Design review of a minibinder against a Bradyrhizobium DUF4440 protein

The starting design is an 82-residue minibinder that sits against a DUF4440 domain-containing protein from an unclassified Bradyrhizobium, using its N-terminal loop and first two helices. All structures and binding effects described here are computed estimates that still await testing by experiment.

Target sequence: MRNLAAAMTIVISLSAPALAQKAEIDANNAKWLELFNKGDFSGIASLYSADAIALPPGSSMVQGRTAIEAMWKSMAEQVTDPKLTTLDVKPLGSSAAREIGTFILKTKGASPQEVTGKYVVVWEKVGEDWKLTTDIWNDGK

Starting design: MFFDFFMGIFERRLDKFAKNKDGIPEEEVEFRFYDFMNVMVSGNPRLKRLLKRFKKRQEREGKFNRRRAKRFMRRMARIAEQ

The predicted pose of the binder on its target:
Amino acid sequence: MRNLAAAMTIVISLSAPALAQKAEIDANNAKWLELFNKGDFSGIASLYSADAIALPPGSSMVQGRTAIEAMWKSMAEQVTDPKLTTLDVKPLGSSAAREIGTFILKTKGASPQEVTGKYVVVWEKVGEDWKLTTDIWNDGK
Amino acid sequence: MFFDFFMGIFERRLDKFAKNKDGIPEEEVEFRFYDFMNVMVSGNPRLKRLLKRFKKRQEREGKFNRRRAKRFMRRMARIAEQ
């Protein structure tokens, strides 16, 4: 009991592939923000796999790039100024990873309301690219 | 359409305002309500017409009422999901 706790130094390190996964996910999240701010929802949809599923809060499941493009276009009618913060990236083997993060948005209008929340997404490597395959979020409360 | 999500957030804020004893003036609550609603309906002509009709009825029938506004929000959310 004491010997295991006292004798063990736990070295938790990311392997080179895990660091590469995180770097790719970070780049894709930055790209998502850029595309949202440009109003390029077709570009946002291309960050998803062809068979991706989104699970927006209080709404029906959304499946496929065409529906996901329409979903983000609709969201952009109500909100602006997105911010994303990655909290954790967990490898699920060499070709998949789960990301947990938080977001902040502002509603449009003369009296913007701040919306905060959290998400879980699954990334999968498709060819050389990392794609969103499952995307679920809700508010932070 | 994300009406349920945003409506839930704003409804909770309306309830918080009501619980604040130093309370926000009712005119400010009304302003925030219509500002929010105008954003939420901006892409939907049917919902825009419903909001205009609601506003005209409130002006004709009396003062802004938070309970009526919350009921209207829930009705709008249901319609938006159809």

The binder's N-terminal end makes mostly hydrophobic contacts. Its F2, in the loop, lies against target P56, M71, M75 and W137. In the first helix, F5 meets target P57, V115, N138 and D139, F6 meets target M75, Q78, V79 and V115, I9 rests on target V115 and D139, and F10 on target Q113. The contacts then turn polar: binder R12 forms a salt bridge with target D139, and R13 hydrogen-bonds to target Q113 and the backbone of E114.

From the second helix, binder D35 sits against target G109 and A110 and hydrogen-bonds to the backbone of A110 and S111 in the same loop. Binder V39 and M40 both lean on target Q78, with V39 also reaching target K108. Each variant is built on and compared with the working design, meaning the best design so far, which at first is this one.

If the binder takes on V39N/M40A/G43N, its engagement with the target is predicted to stay about the same. The edits make V39 polar and shorten M40, both beside target Q78, and add a side chain at G43, a loop position with no stable contact. The variant cannot be placed reliably on the target, so the tie is weak evidence that the old contacts are dispensable. The edits are not kept.

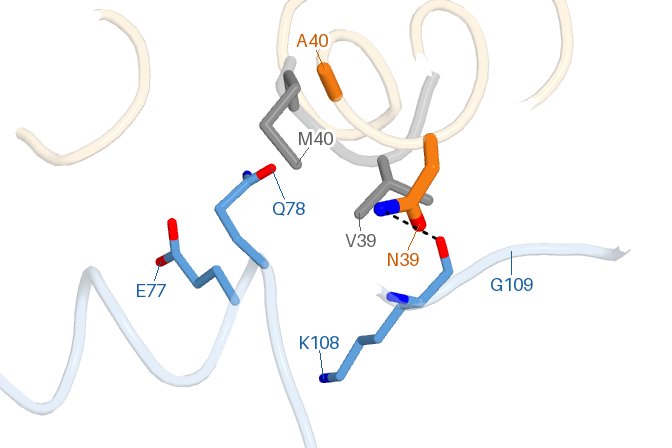
Binder edits V39N and M40A beside target E77, Q78, K108 and G109, with old side chains in gray, new ones in orange and target residues in blue. Each close-up shows one of several predicted models, with close polar atoms joined by dashes; the description keeps to bonds found in a majority of the models.

Versus the working design, D4A/F5D/R13M is predicted to bind worse and is set aside. In the first helix, a carboxylate replaces the ring lying on target P57 and V115, close to the already acidic target D139. Methionine cannot reproduce the hydrogen bonds of R13 to target Q113 and E114, while D4 only grazes target G58. Either F5D or R13M could account for the loss, but the edits come together and the new pose is uncertain.

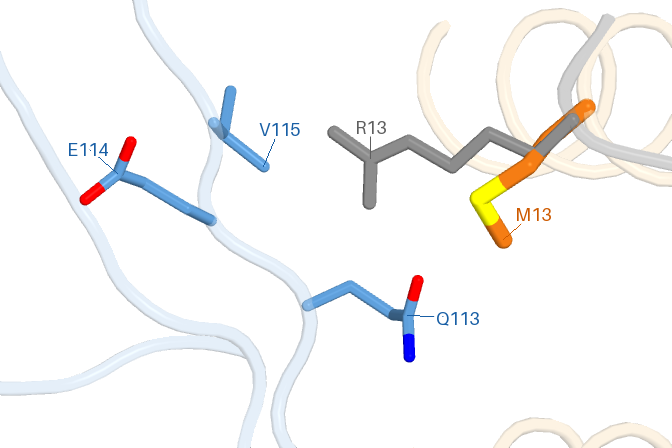
Binder edit R13M near target Q113, E114 and V115, with the variant laid onto the earlier design's pose.

The computed effect of F6I is reduced engagement, so F6 stays. Its ring spans target M75, Q78, V79 and V115 from the first helix. Isoleucine is also hydrophobic, but it is shorter and branches near the backbone, and may be unable to cover that surface in this binding arrangement. No dependable pose is available to check this.

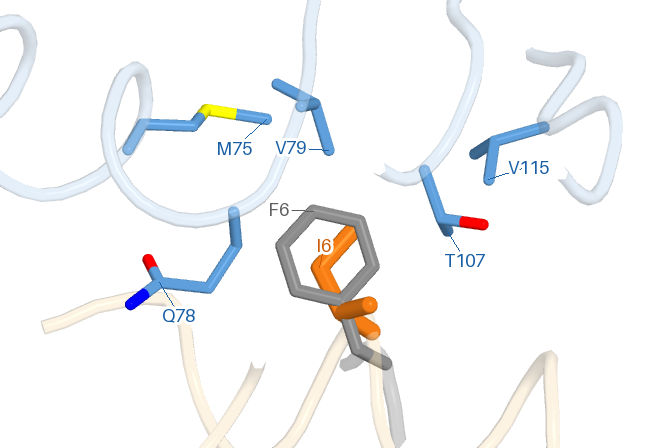
Binder edit F6I among target M75, Q78, V79, T107 and V115.

With F17Y, the binder's engagement is expected to be enhanced. Phenylalanine at this first-helix position has no lasting contact with the target, whereas tyrosine hydrogen-bonds to target Q113. The added hydroxyl probably explains the gain, since it preserves the ring while giving another partner to a glutamine already held by binder F10 and R13. F17Y enters the working design.

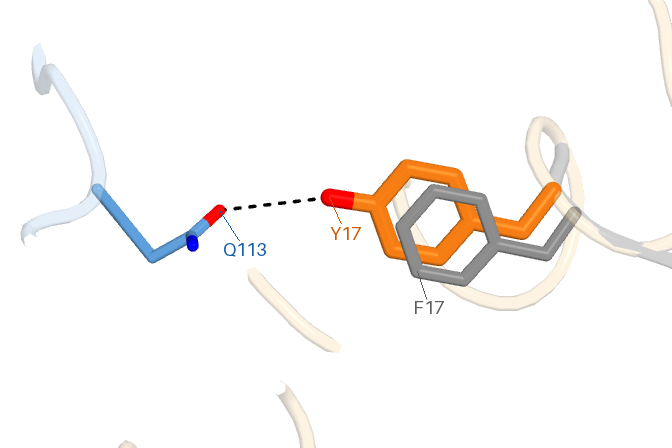
Binder edit F17Y beside target Q113.

Against the updated working design, V39M is modelled as binding worse and is dropped. Valine fits against target Q78 and K108 from the second helix. A long, flexible methionine may be harder to accommodate there, which would agree with the tie seen for the more compact asparagine, although that came with other edits. The variant's position on the target is unresolved.

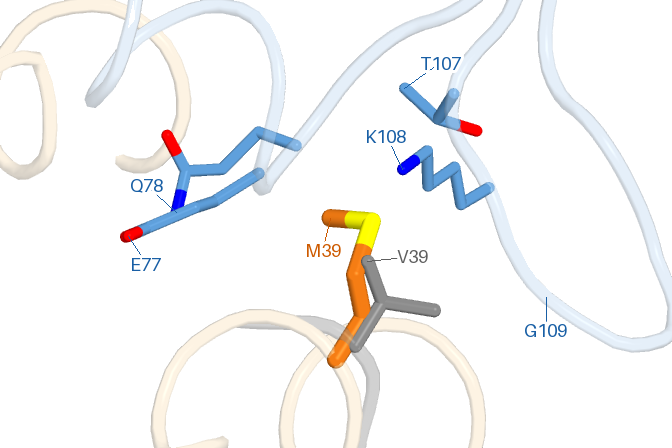
Binder edit V39M near target E77, Q78, T107, K108 and G109.

For F5L, the predicted effect is weaker engagement, and the edit is not retained. In the working design, F5 lies on target P57, V115 and D139. Leucine keeps the hydrophobic character but offers less reach and no flat face, suggesting that hydrophobicity alone is insufficient here. Its own contacts cannot be assigned with confidence.

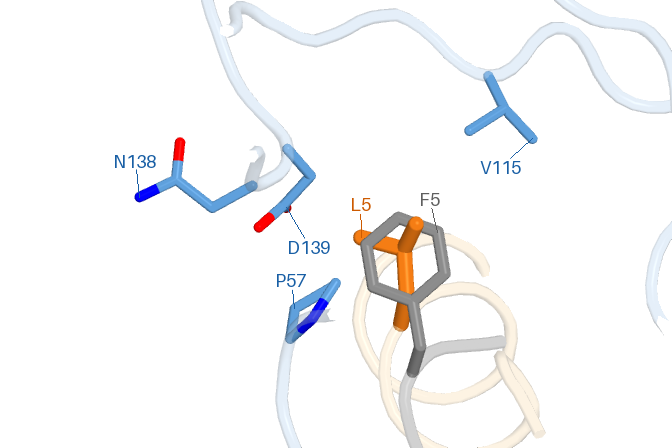
Binder edit F5L beside target P57, V115, N138 and D139.

If the binder takes on D4N/F6D/R32F, its computed engagement is roughly preserved. The pose, however, changes. Binder D6 holds none of the contacts F6 made around target M75 and V79, and N4 has no regular partner. In the second helix, R32 only brushed target S111 and Q113, but F32 lies against target R98 and V122. The tie therefore describes another way of docking and does not show that the original site accepts aspartate at position 6. The working design is unchanged.

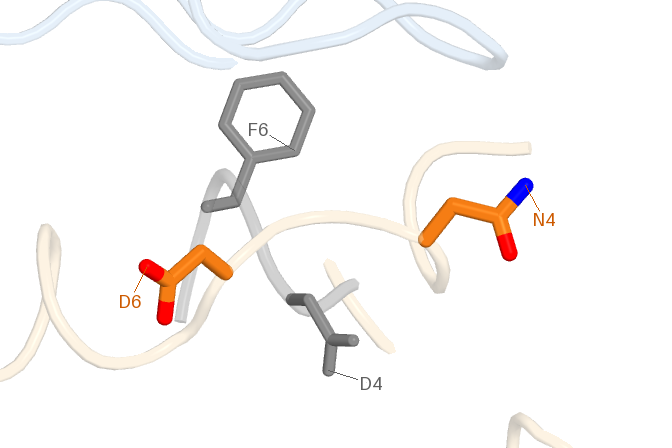
Binder edits F6D and D4N, with the old binder laid onto the new pose and no target residue close enough to be drawn.

Compared with the working design, D35H is predicted to bind far worse and is rejected. Binder D35 nestles against target G109, A110 and S111 and hydrogen-bonds to the backbone of A110 and S111. A small carboxylate is well suited to accepting bonds from a loop's backbone amides. Histidine is bulkier and lacks the negative charge, so it probably cannot match that fit, and the variant has no well-defined pose.

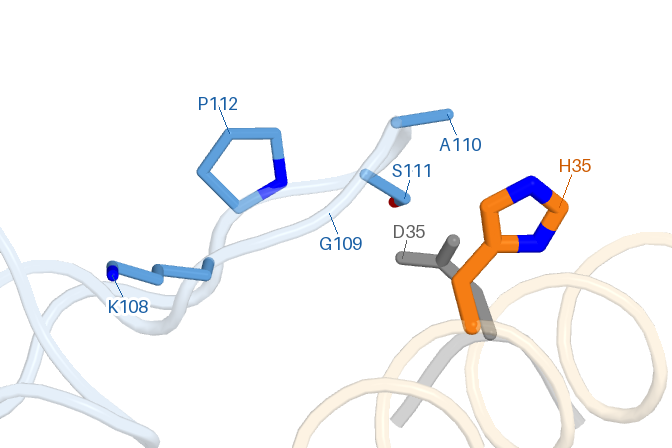
Binder edit D35H at the target loop from K108 to P112.

The modelled effect of F5W is improved engagement. Tryptophan keeps the contacts with target P57, V115 and D139, extends to target M75, F103 and W137, and adds a hydrogen bond to D139. The larger indole appears to fill hydrophobic space that phenylalanine leaves open, while its ring NH can donate to the acid at the edge. Binder M1 also gains a backbone hydrogen bond to target S59 and a contact with target V62. F5W is carried forward with F17Y.

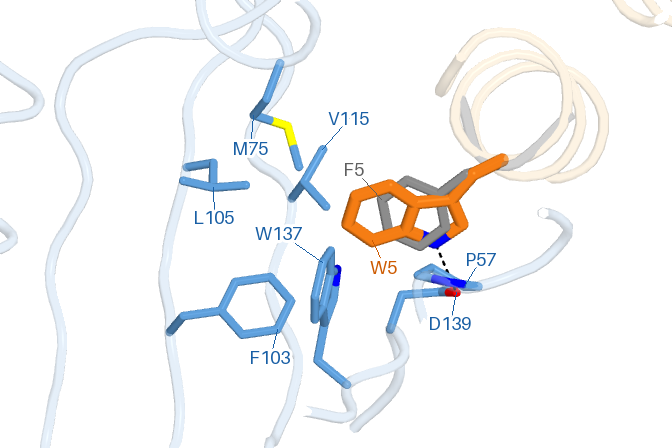
Binder edit F5W among target P57, M75, F103, L105, V115, W137 and D139.

With F2V/R13H/R32Y, engagement is expected to be severely impaired, and the edits are discarded. The binder shifts to a different pose. Where F2 covered target P56, M71, S74, M75 and W137, V2 meets target L55. H13 lacks the arginine's hydrogen bonds to target Q113 and E114 and only skims target E124, while Y32 rests on target L92. Losing an aromatic anchor and a polar one together plausibly undoes the original arrangement, but no single edit can be blamed.

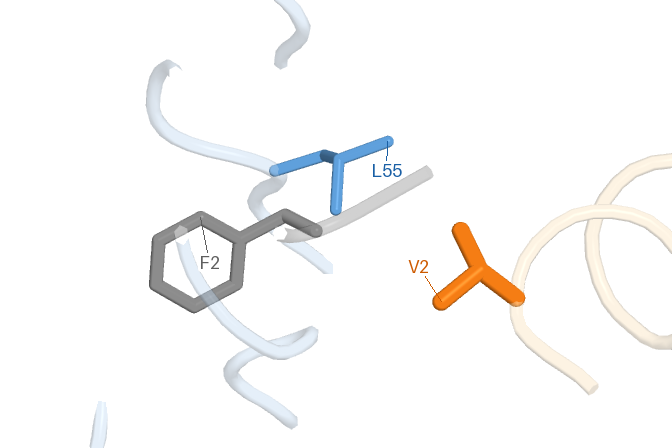
Binder edit F2V near target L55, with the old binder laid onto the new pose.

Versus the working design, G43K is predicted to bind better. Glycine in this loop after the second helix has no consistent target contact, whereas lysine reaches target E77 and lies against it. The opposite charges may help, though the model shows packing and no salt bridge. G43K joins the working design.

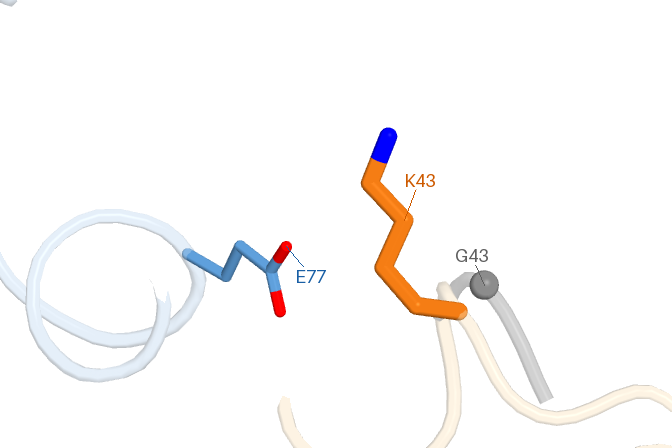
Binder edit G43K beside target E77.

The computed effect of D4G/K16E/D22G is stronger engagement. Binder D4 had only a glancing contact with target G58, and none of the new residues, at 4 and 16 in the first helix or 22 in a loop, touches the target steadily. Elsewhere, binder F36 and M40 gain contact with target T107, while F6 loses target V115. A small resettling of the binder is possible, but the contacts do not clearly explain the gain. All three edits are carried forward as a group.

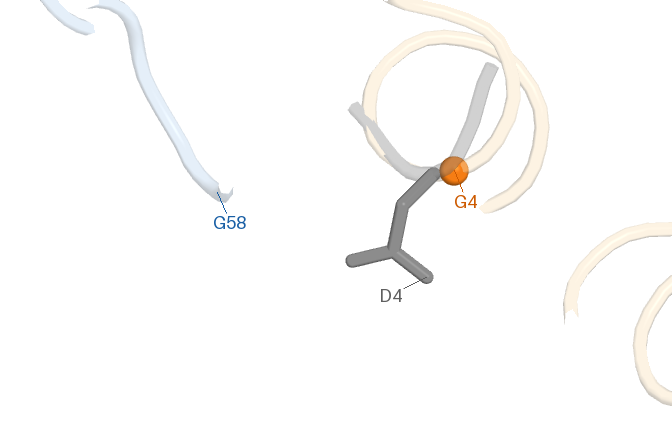
Binder edit D4G near target G58.

If the binder takes on F36I, its engagement is predicted to be impaired, so F36 is retained. Isoleucine at this second-helix position still meets target T107 and adds target Q113, and binder F10 also picks up T107. However, binder I9 loses target V115 and M40 loses target T107. The ring may help hold its neighbors in place, so that a contact gained locally does not offset the disturbance around it.

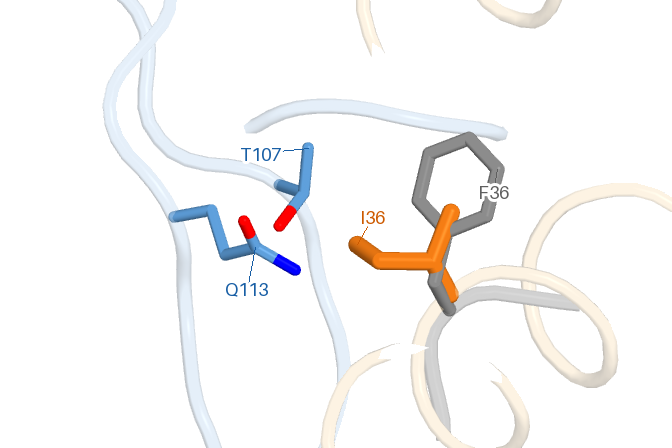
Binder edit F36I beside target T107 and Q113.

Relative to the working design, W5F is expected to bind worse, and tryptophan stays. The restored phenylalanine touches target P57, V115 and D139 but gives up target M75, F103 and W137, along with the hydrogen bond to D139. This reversal supports the earlier reading of the indole and indicates that its advantage persists after the intervening edits.

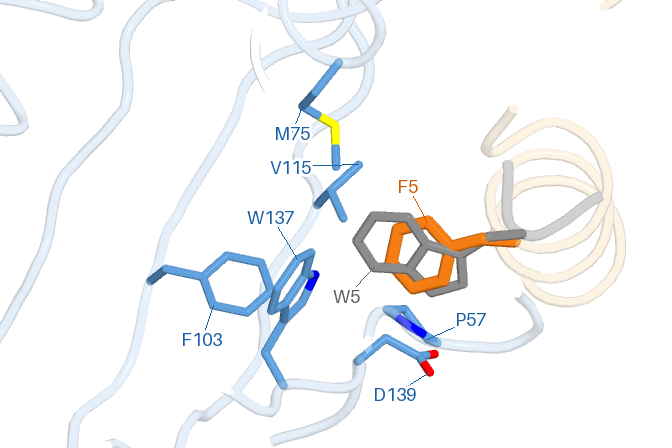
Binder edit W5F among target P57, M75, F103, V115, W137 and D139.

For W5M, the modelled effect is greatly reduced engagement, and the edit is not adopted. Methionine keeps only target P57 and D139, losing even the V115 contact that phenylalanine holds, and makes no hydrogen bond. Taken with the leucine and phenylalanine results, this suggests that the site rewards a broad, rigid ring that a slender chain cannot imitate.

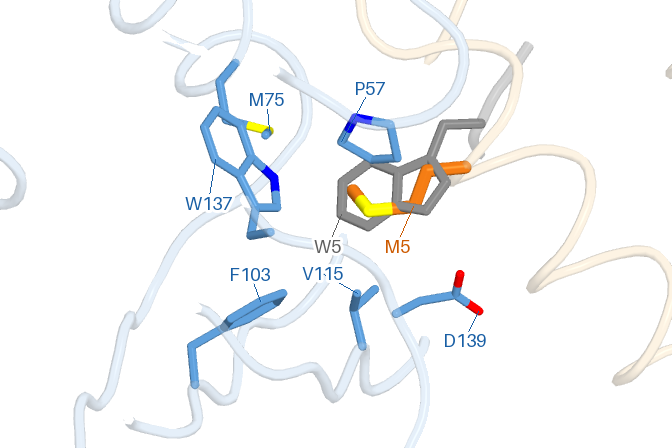
Binder edit W5M among target P57, M75, F103, V115, W137 and D139.

With F2S, the binder's hold on the target is predicted to weaken, so F2 remains. Its ring reaches from the N-terminal loop across target P56, M71, S74, M75 and W137, of which serine keeps only M75. A small polar side chain presumably leaves this largely hydrophobic patch uncovered. Unlike the earlier combination containing F2V, this variant isolates the contribution of position 2.

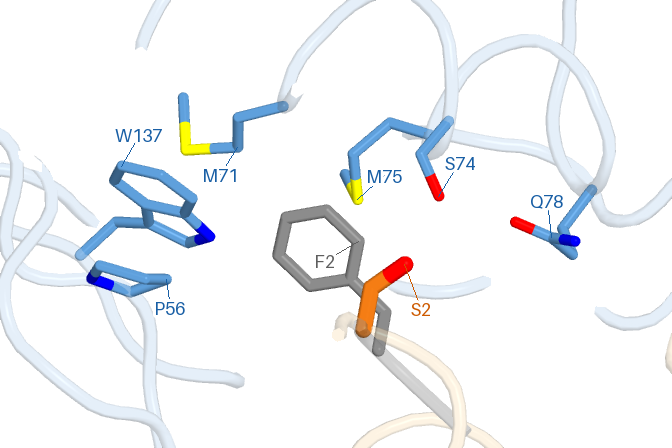
Binder edit F2S near target P56, M71, S74, M75, Q78 and W137.

Versus the working design, D35M is computed to bind far worse and is left out. Methionine has no carboxylate to take over the hydrogen bonds to the backbone of target A110 and S111, and no trustworthy pose emerges. Since both histidine and methionine cost so much, the loop seems to depend on aspartate's short reach and hydrogen-bonding geometry.

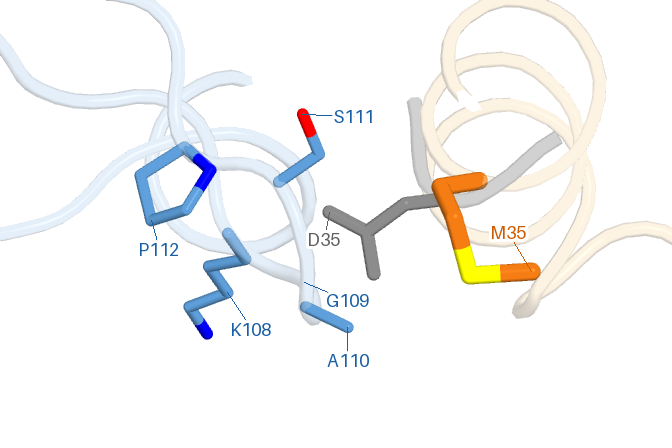
Binder edit D35M at the target loop from K108 to P112.

The predicted effect of R32K is engagement comparable to that of the working design. Arginine makes only marginal contact with target S111 and Q113, while lysine keeps the positive charge and hydrogen-bonds to S111. A bond from a flexible side chain may gain little over its interactions with water, which could explain the tie. R32 is kept.

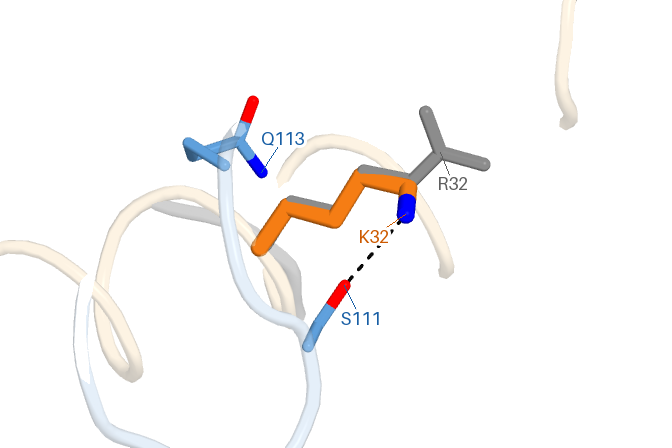
Binder edit R32K beside target S111 and Q113.

The best design overall carries D4G/F5W/K16E/F17Y/D22G/G43K. It is predicted to bind far better than the starting design, and its interface is modelled with confidence.

Final design: MFFGWFMGIFERRLDEYAKNKGGIPEEEVEFRFYDFMNVMVSKNPRLKRLLKRFKKRQEREGKFNRRRAKRFMRRMARIAEQ

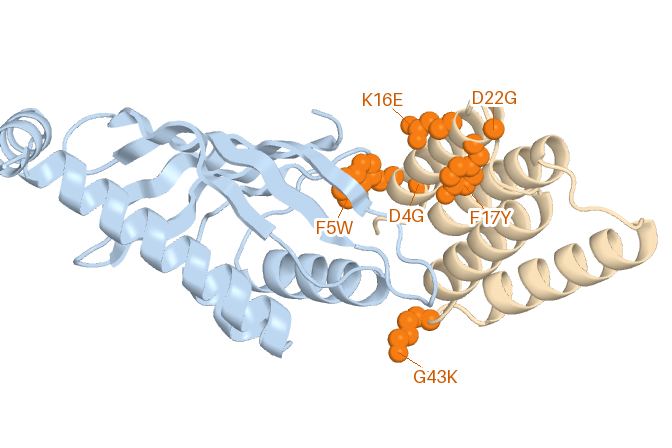
The whole final complex, with the target in pale blue, the binder in pale orange and the side chains that differ from the start as orange spheres.

For this target, the predictions favor large aromatic side chains on the hydrophobic surface around target P56, P57, M71, M75, F103 and W137. Binder position 5 does best with tryptophan, which combines broad packing with a hydrogen bond to target D139, and positions 2 and 6 favor phenylalanine in this pose. The other strong preference is for aspartate at binder position 35, against the backbone of target A110 and S111. Around these anchors, the predictions favor tyrosine at 17 for target Q113, phenylalanine at 36 for target T107, compact valine over methionine at 39, and lysine at 43 for target E77. Binder R12 and R13 supply polar links to target D139, Q113 and E114, though neither is tested alone, and D4G/K16E/D22G is supported only as a set.

The predictions argue against shrinking the aromatic anchors, exchanging their rings for aliphatic or polar side chains, or putting a bulkier, uncharged residue in place of D35. They also give no reason to accept an edit for an added contact alone, or to read a tie as tolerance when the binder has moved to another pose.